The target is nucleoid-associated protein DEF61_05395, from Bacillota.

Target sequence: MNQMQQMLMQAQKMQRELKKAHEQLEKEEFKVSKSGMVEITMLGSRVLKSISIDKDALEADNKEMLEESISLAINEAIEKINKANDEIETKITGQQGMLF

Starting minibinder sequence: MSLAEHQRERRQLKQVLADFIVTLKALQRRRRQHLAIRLAREGVAPGEARRQLQEFDRAARQQVADAEEFIERNFRRFEAEEEELKRQ

Predicted complex (target, then binder):
Amino acid sequence: MNQMQQMLMQAQKMQRELKKAHEQLEKEEFKVSKSGMVEITMLGSRVLKSISIDKDALEADNKEMLEESISLAINEAIEKINKANDEIETKITGQQGMLF
Amino acid sequence: MSLAEHQRERRQLKQVLADFIVTLKALQRRRRQHLAIRLAREGVAPGEARRQLQEFDRAARQQVADAEEFIERNFRRFEAEEEELKRQ
């Protein structure tokens, strides 16, 4: 196998690994809980799968705290997804260091 | 290898590597954004935050430059091989 064919195979392997990792990440569940009041589940595709609110959090006096907790939980889930995606891509591109 | 096969493989490899450079730059932009957010949340002083982002940008530009230089050197060789095949 000549050097051009070897470079092509390695580049194609990295593309396949990145595609596979992104597909798996899109299906992965990211769960975040805040204040014992709310738990959200978000998929790596950033689809919000579910929100679970504790019954005790549904009191009128908790409205502002509940709204804040939901917002914080969603933002944290997004941050976890962003971090996971960055880590996977960095790992795969670093494993193919012969290109660079 | 025939001239036609060499030309086809060279064009295919060039496209795949160009796509990789686009991907690398997109990765760098997202990592920069996450770094900026993290520095702000950790309370890093604005001057130090700017310094770290500038160093990130310098390293990112160098990474792309190194990759592009590697690609260019190899393609000069592949093009020379192609010219030799044309003479046969």

All structures and binding effects described here were inferred by computation, not observed in experiments.

The first mutant carried F20Y, in helix 1 of the binder, where the phenylalanine lay against target M14, T93 and F100. Computed binding was essentially unchanged, so the starting design remained the parent, the best design so far. The tyrosine kept M14 and F100 and traded T93 for target Q96, while binder A67 lost contact with F100. The site apparently had room for a hydroxyl but little use for it.

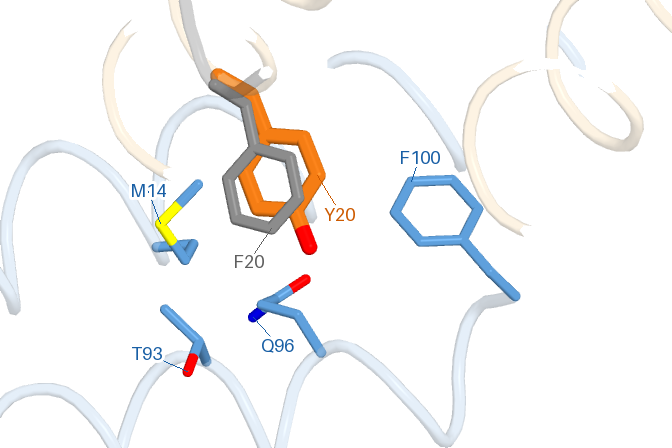
F20Y, with the old side chain in gray, the new one in orange, and target M14, T93, Q96 and F100 in blue. The close-ups each come from a single predicted structure, whose polar contacts are dashed; a bond that most other predictions lack is treated as absent in the text.

H34L replaced a helix 1 histidine that hydrogen-bonded to target N82 and D86. The mutant ranked level with the parent and was set aside. Leucine found no lasting partner, but binder R31 formed a salt bridge with D86, which may have offset the lost bonds.

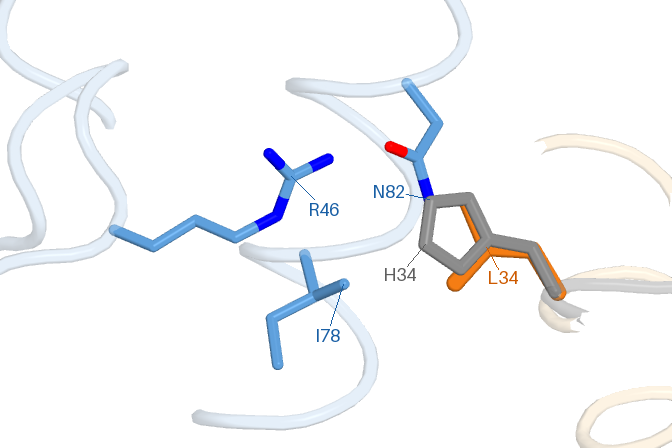
H34L, with the old binder superimposed on the new pose, near target R46, I78 and N82.

V16S changed a helix 1 valine that rested on target A11. Computed binding went down sharply. The mutant could not be placed reliably on the target, so its contacts were unknown. Serine is polar and smaller than valine, and it plausibly weakened a nonpolar stretch of the interface.

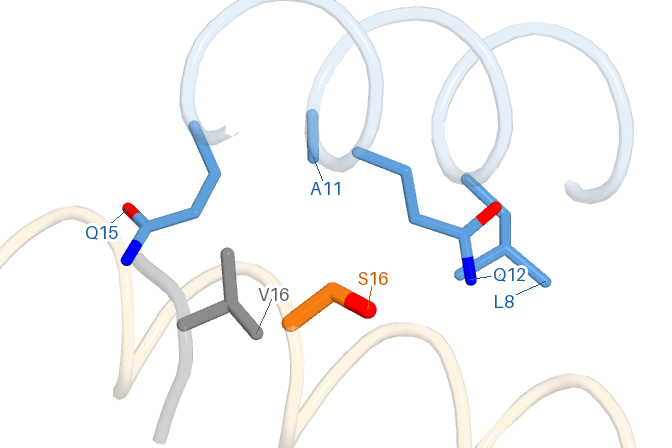
V16S beside target L8, A11, Q12 and Q15.

Next door, L17I altered a leucine that only grazed target M7 and A11. The ranking held steady, and leucine was retained. Isoleucine still brushed M7; binder R10 reached target M4, while binder A67 and F70 lost target F100 and L99, respectively. A position with so little contact seemed able to take either shape.

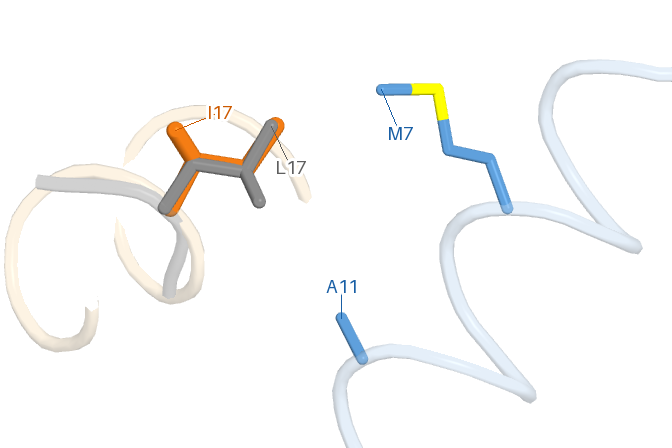
L17I with target M7 and A11.

L27I made the same exchange farther along helix 1, where leucine leaned on target E89. This mutant ranked far higher and became the parent. Isoleucine also lay against E89, and binder H34 gained packing against target D86. Branching nearer the backbone may have seated the helix better, although these modest contact changes did not explain so large an effect.

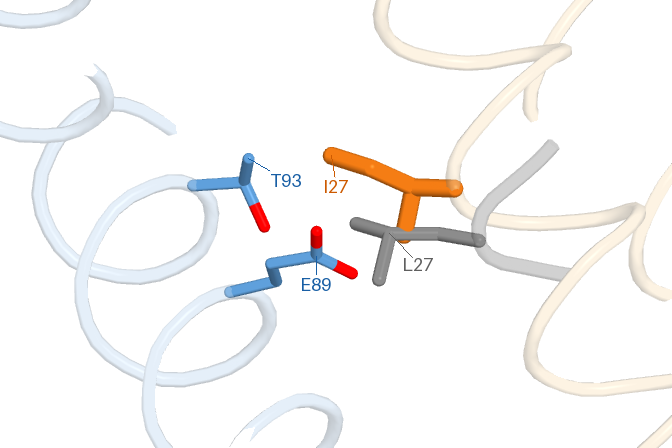
L27I near target E89 and T93.

In helix 2, F78L replaced a ring that covered target M4 and M7. Computed binding fell steeply. Leucine reached only M4, and binder L13 lost its own contact with that methionine, though binder R31 gained a hydrogen bond to target T90. The broad aromatic face was probably needed to span both flexible methionines.

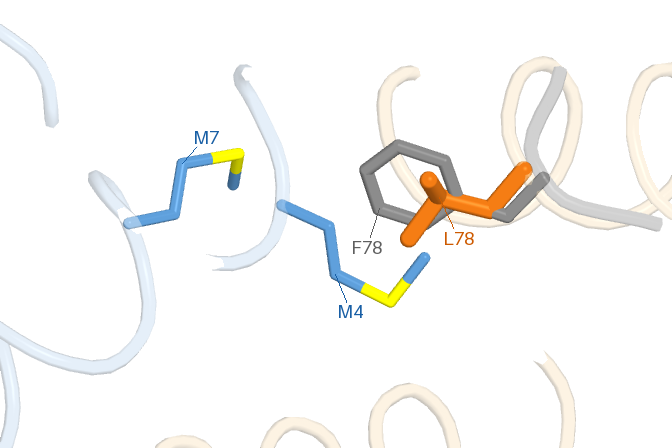
F78L alongside target M4 and M7.

One turn away, N74F changed an asparagine that sat against target M7. The mutant ranked far below the parent. The new ring touched target M4 and M7, and binder R31 again bonded to target T90, but binder F78 lost M7. The added bulk likely competed with F78 for the same surface, a reminder that a new contact can cost an existing one.

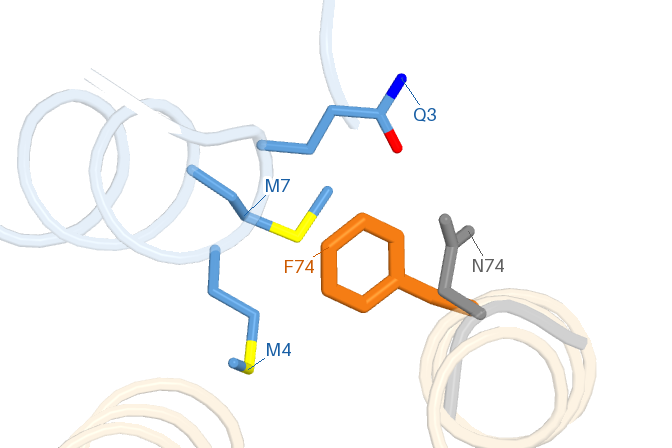
N74F with target Q3, M4 and M7.

L13F enlarged a helix 1 leucine nestled among target M4, M7 and L8. Computed binding went down by a wide margin. Phenylalanine kept the same partners, and binder T23 and R31 gained hydrogen bonds to target Q15 and T90, respectively. The contacts alone did not account for the drop; perhaps the rigid ring fitted this cluster less well than leucine.

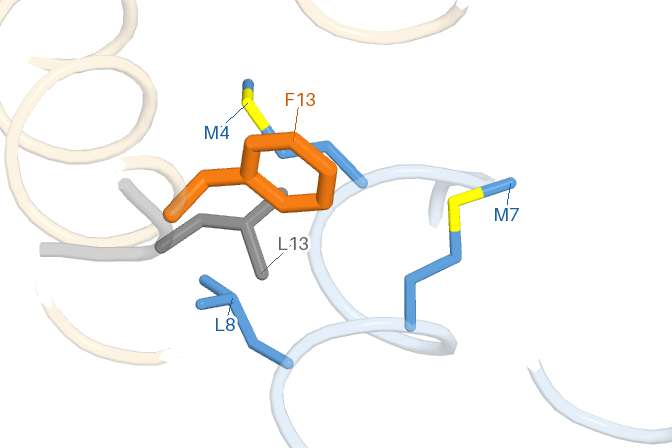
L13F among target M4, M7 and L8.

R31H exchanged a helix 1 arginine that lay against target D86. Computed binding went up, and the mutation joined L27I in the parent. Histidine kept that packing and hydrogen-bonded to target D86 and E89. Contacts also appeared between binder L24 and target T93, binder I27 and target L18, and binder R38 and target E79. The shorter side chain may have engaged the acids while letting the helix settle closer.

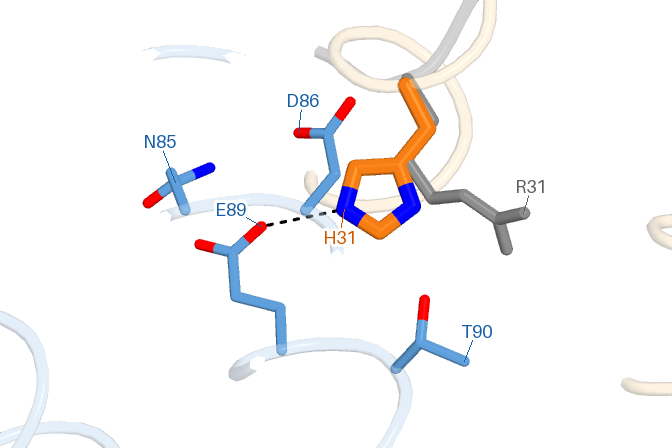
R31H facing target N85, D86, E89 and T90.

Near the start of helix 1, E9V replaced a glutamate that touched target M4 and hydrogen-bonded to target Q5. The ranking hardly moved, and the parent stood. Valine packed against both residues without the hydrogen bond. Binder M1, R10 and V16 gained contacts while binder L13, F20 and R38 lost some, so the changes may have cancelled.

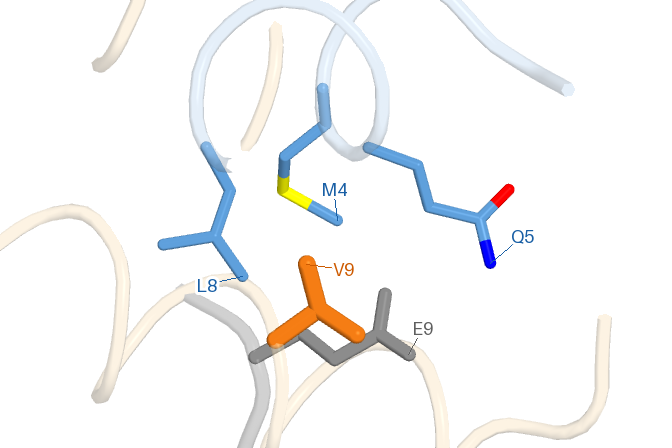
E9V next to target M4, Q5 and L8.

H34E revisited the histidine that now packed against target N82 and D86 and hydrogen-bonded to the latter. A large fall in computed binding followed. Glutamate put a negative charge beside D86, binder I27 lost target L18, and binder R38 lost its packing and salt bridge with target E79. Since leucine had been tolerated here in an earlier parent, repulsion was a likelier cause than the absence of histidine.

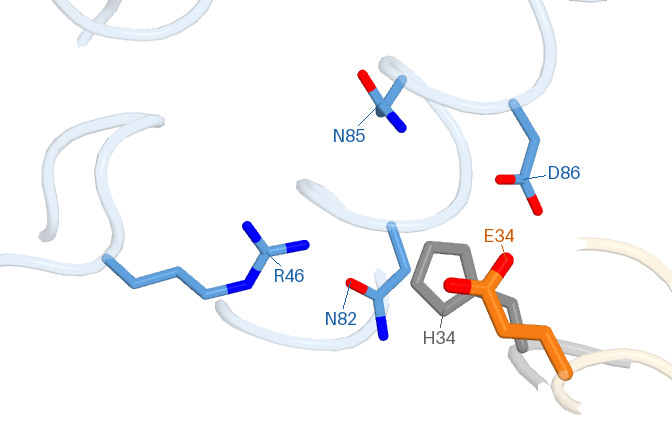
H34E with target R46, N82, N85 and D86.

N74S shortened the helix 2 asparagine beside target M7. The mutant ranked about even and was not carried forward. Serine still touched M7, although binder F70 lost target L99. Taken with N74F, this suggested that a small polar residue suited the position because it left room for binder F78.

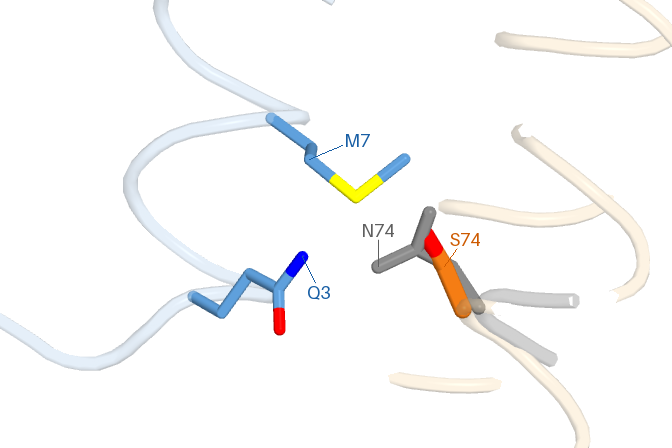
N74S near target Q3 and M7.

F70W enlarged a helix 2 ring that contacted target M7, L99 and F100. Computed binding stayed about the same, and the parent was kept. Tryptophan met the same partners, so its extra surface apparently added little.

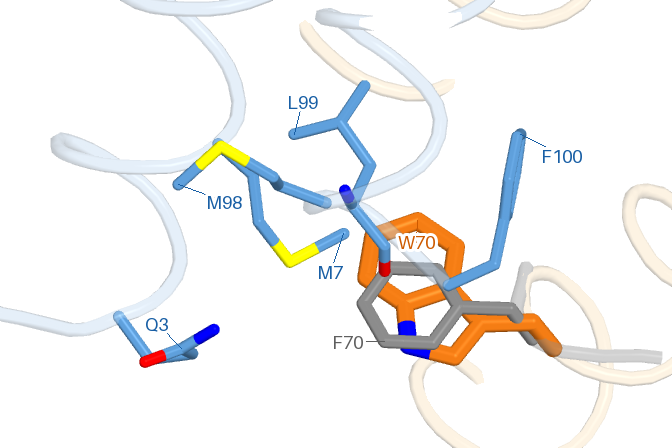
F70W amid target Q3, M7, M98, L99 and F100.

I27H replaced the helix 1 isoleucine lying against target L18 and E89. It ranked much lower. Histidine kept E89 and hydrogen-bonded to it but lost L18. Binder H31 also lost its hydrogen bond to target D86, and binder R38 its salt bridge with target E79. Given that leucine had also ranked well below isoleucine, both nonpolar character and shape probably mattered here.

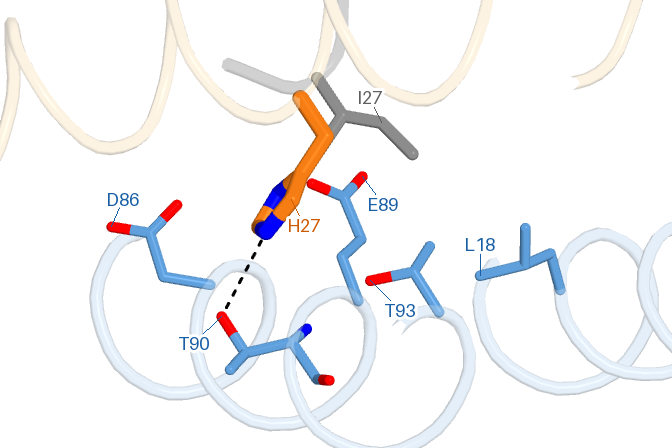
I27H beside target L18, D86, E89, T90 and T93.

F70Y added a hydroxyl to the ring facing target M7, L99 and F100. There was no appreciable change in rank, and the mutation was not kept. Tyrosine preserved those contacts, suggesting that the aromatic residues were interchangeable here.

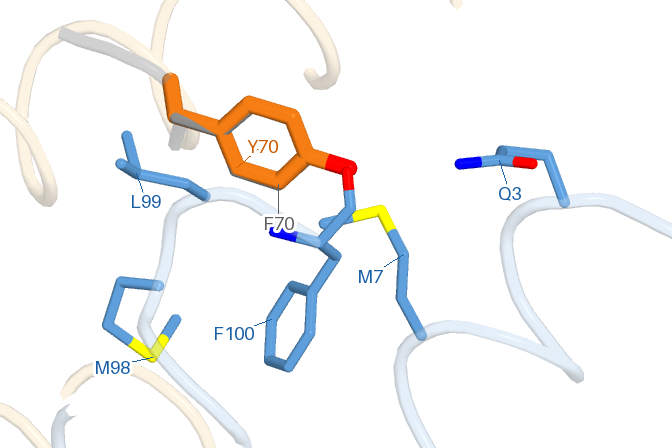
F70Y with target Q3, M7, M98, L99 and F100.

F70G removed that same side chain from its place against target M7, L99 and F100. Computed binding rose, and this mutant became the parent. Glycine made only a glancing contact with F100, but binder Q63 gained hydrogen bonds to the backbone of target T93 and, through its own backbone, to target Q96. Binder F20 shifted from F100 to Q96. Although glycine usually destabilizes helices, removing the ring may have let the target's C-terminal end settle in a way that none of the aromatics allowed.

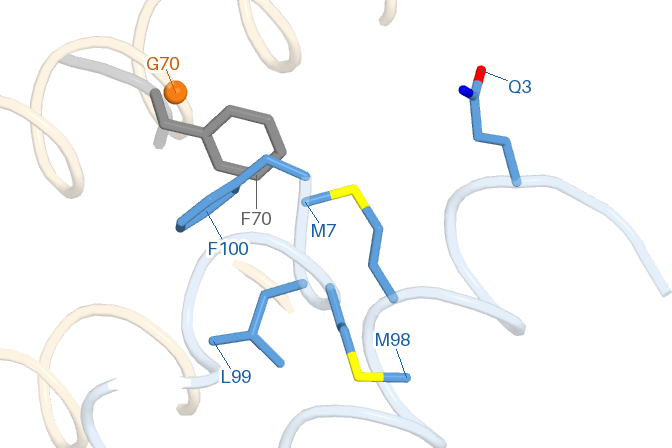
F70G near target Q3, M7, M98, L99 and F100.

The best design overall was L27I/R31H/F70G, which ranked far higher than the start and had a confidently predicted interface.

Final sequence: MSLAEHQRERRQLKQVLADFIVTLKAIQRRHRQHLAIRLAREGVAPGEARRQLQEFDRAARQQVADAEEGIERNFRRFEAEEEELKRQ

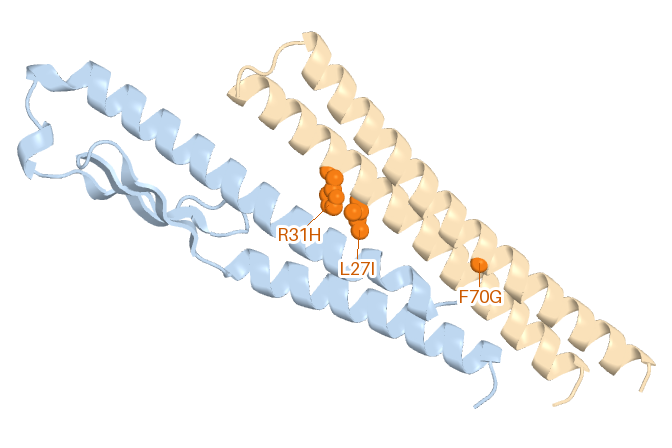
The whole final complex, with the target in pale blue, the binder in pale orange and the changes L27I/R31H/F70G as orange spheres.

The predictions favored a binder that fitted the target's nonpolar M4, M7 and L8 closely, with leucine at binder position 13, valine at 16, phenylalanine at 78 and a small residue at 74. Toward the middle of the interface, they accepted phenylalanine or tyrosine at 20 against target M14, and strongly preferred isoleucine at 27 against target L18 and E89. Glycine was preferred to an aromatic at 70, with binder Q63, A67 and I71 meeting the target's C-terminal end. Along the target's acidic E79, D86 and E89, the best model placed hydrogen-bond donors and positive charges: binder R30, H31, H34 and R38, with histidine preferred over arginine at 31. The changes to avoid, by these predictions, were a bulky ring at 13 or 74, a smaller side chain at 78, a polar one at 16 or 27, and a negative charge at 34.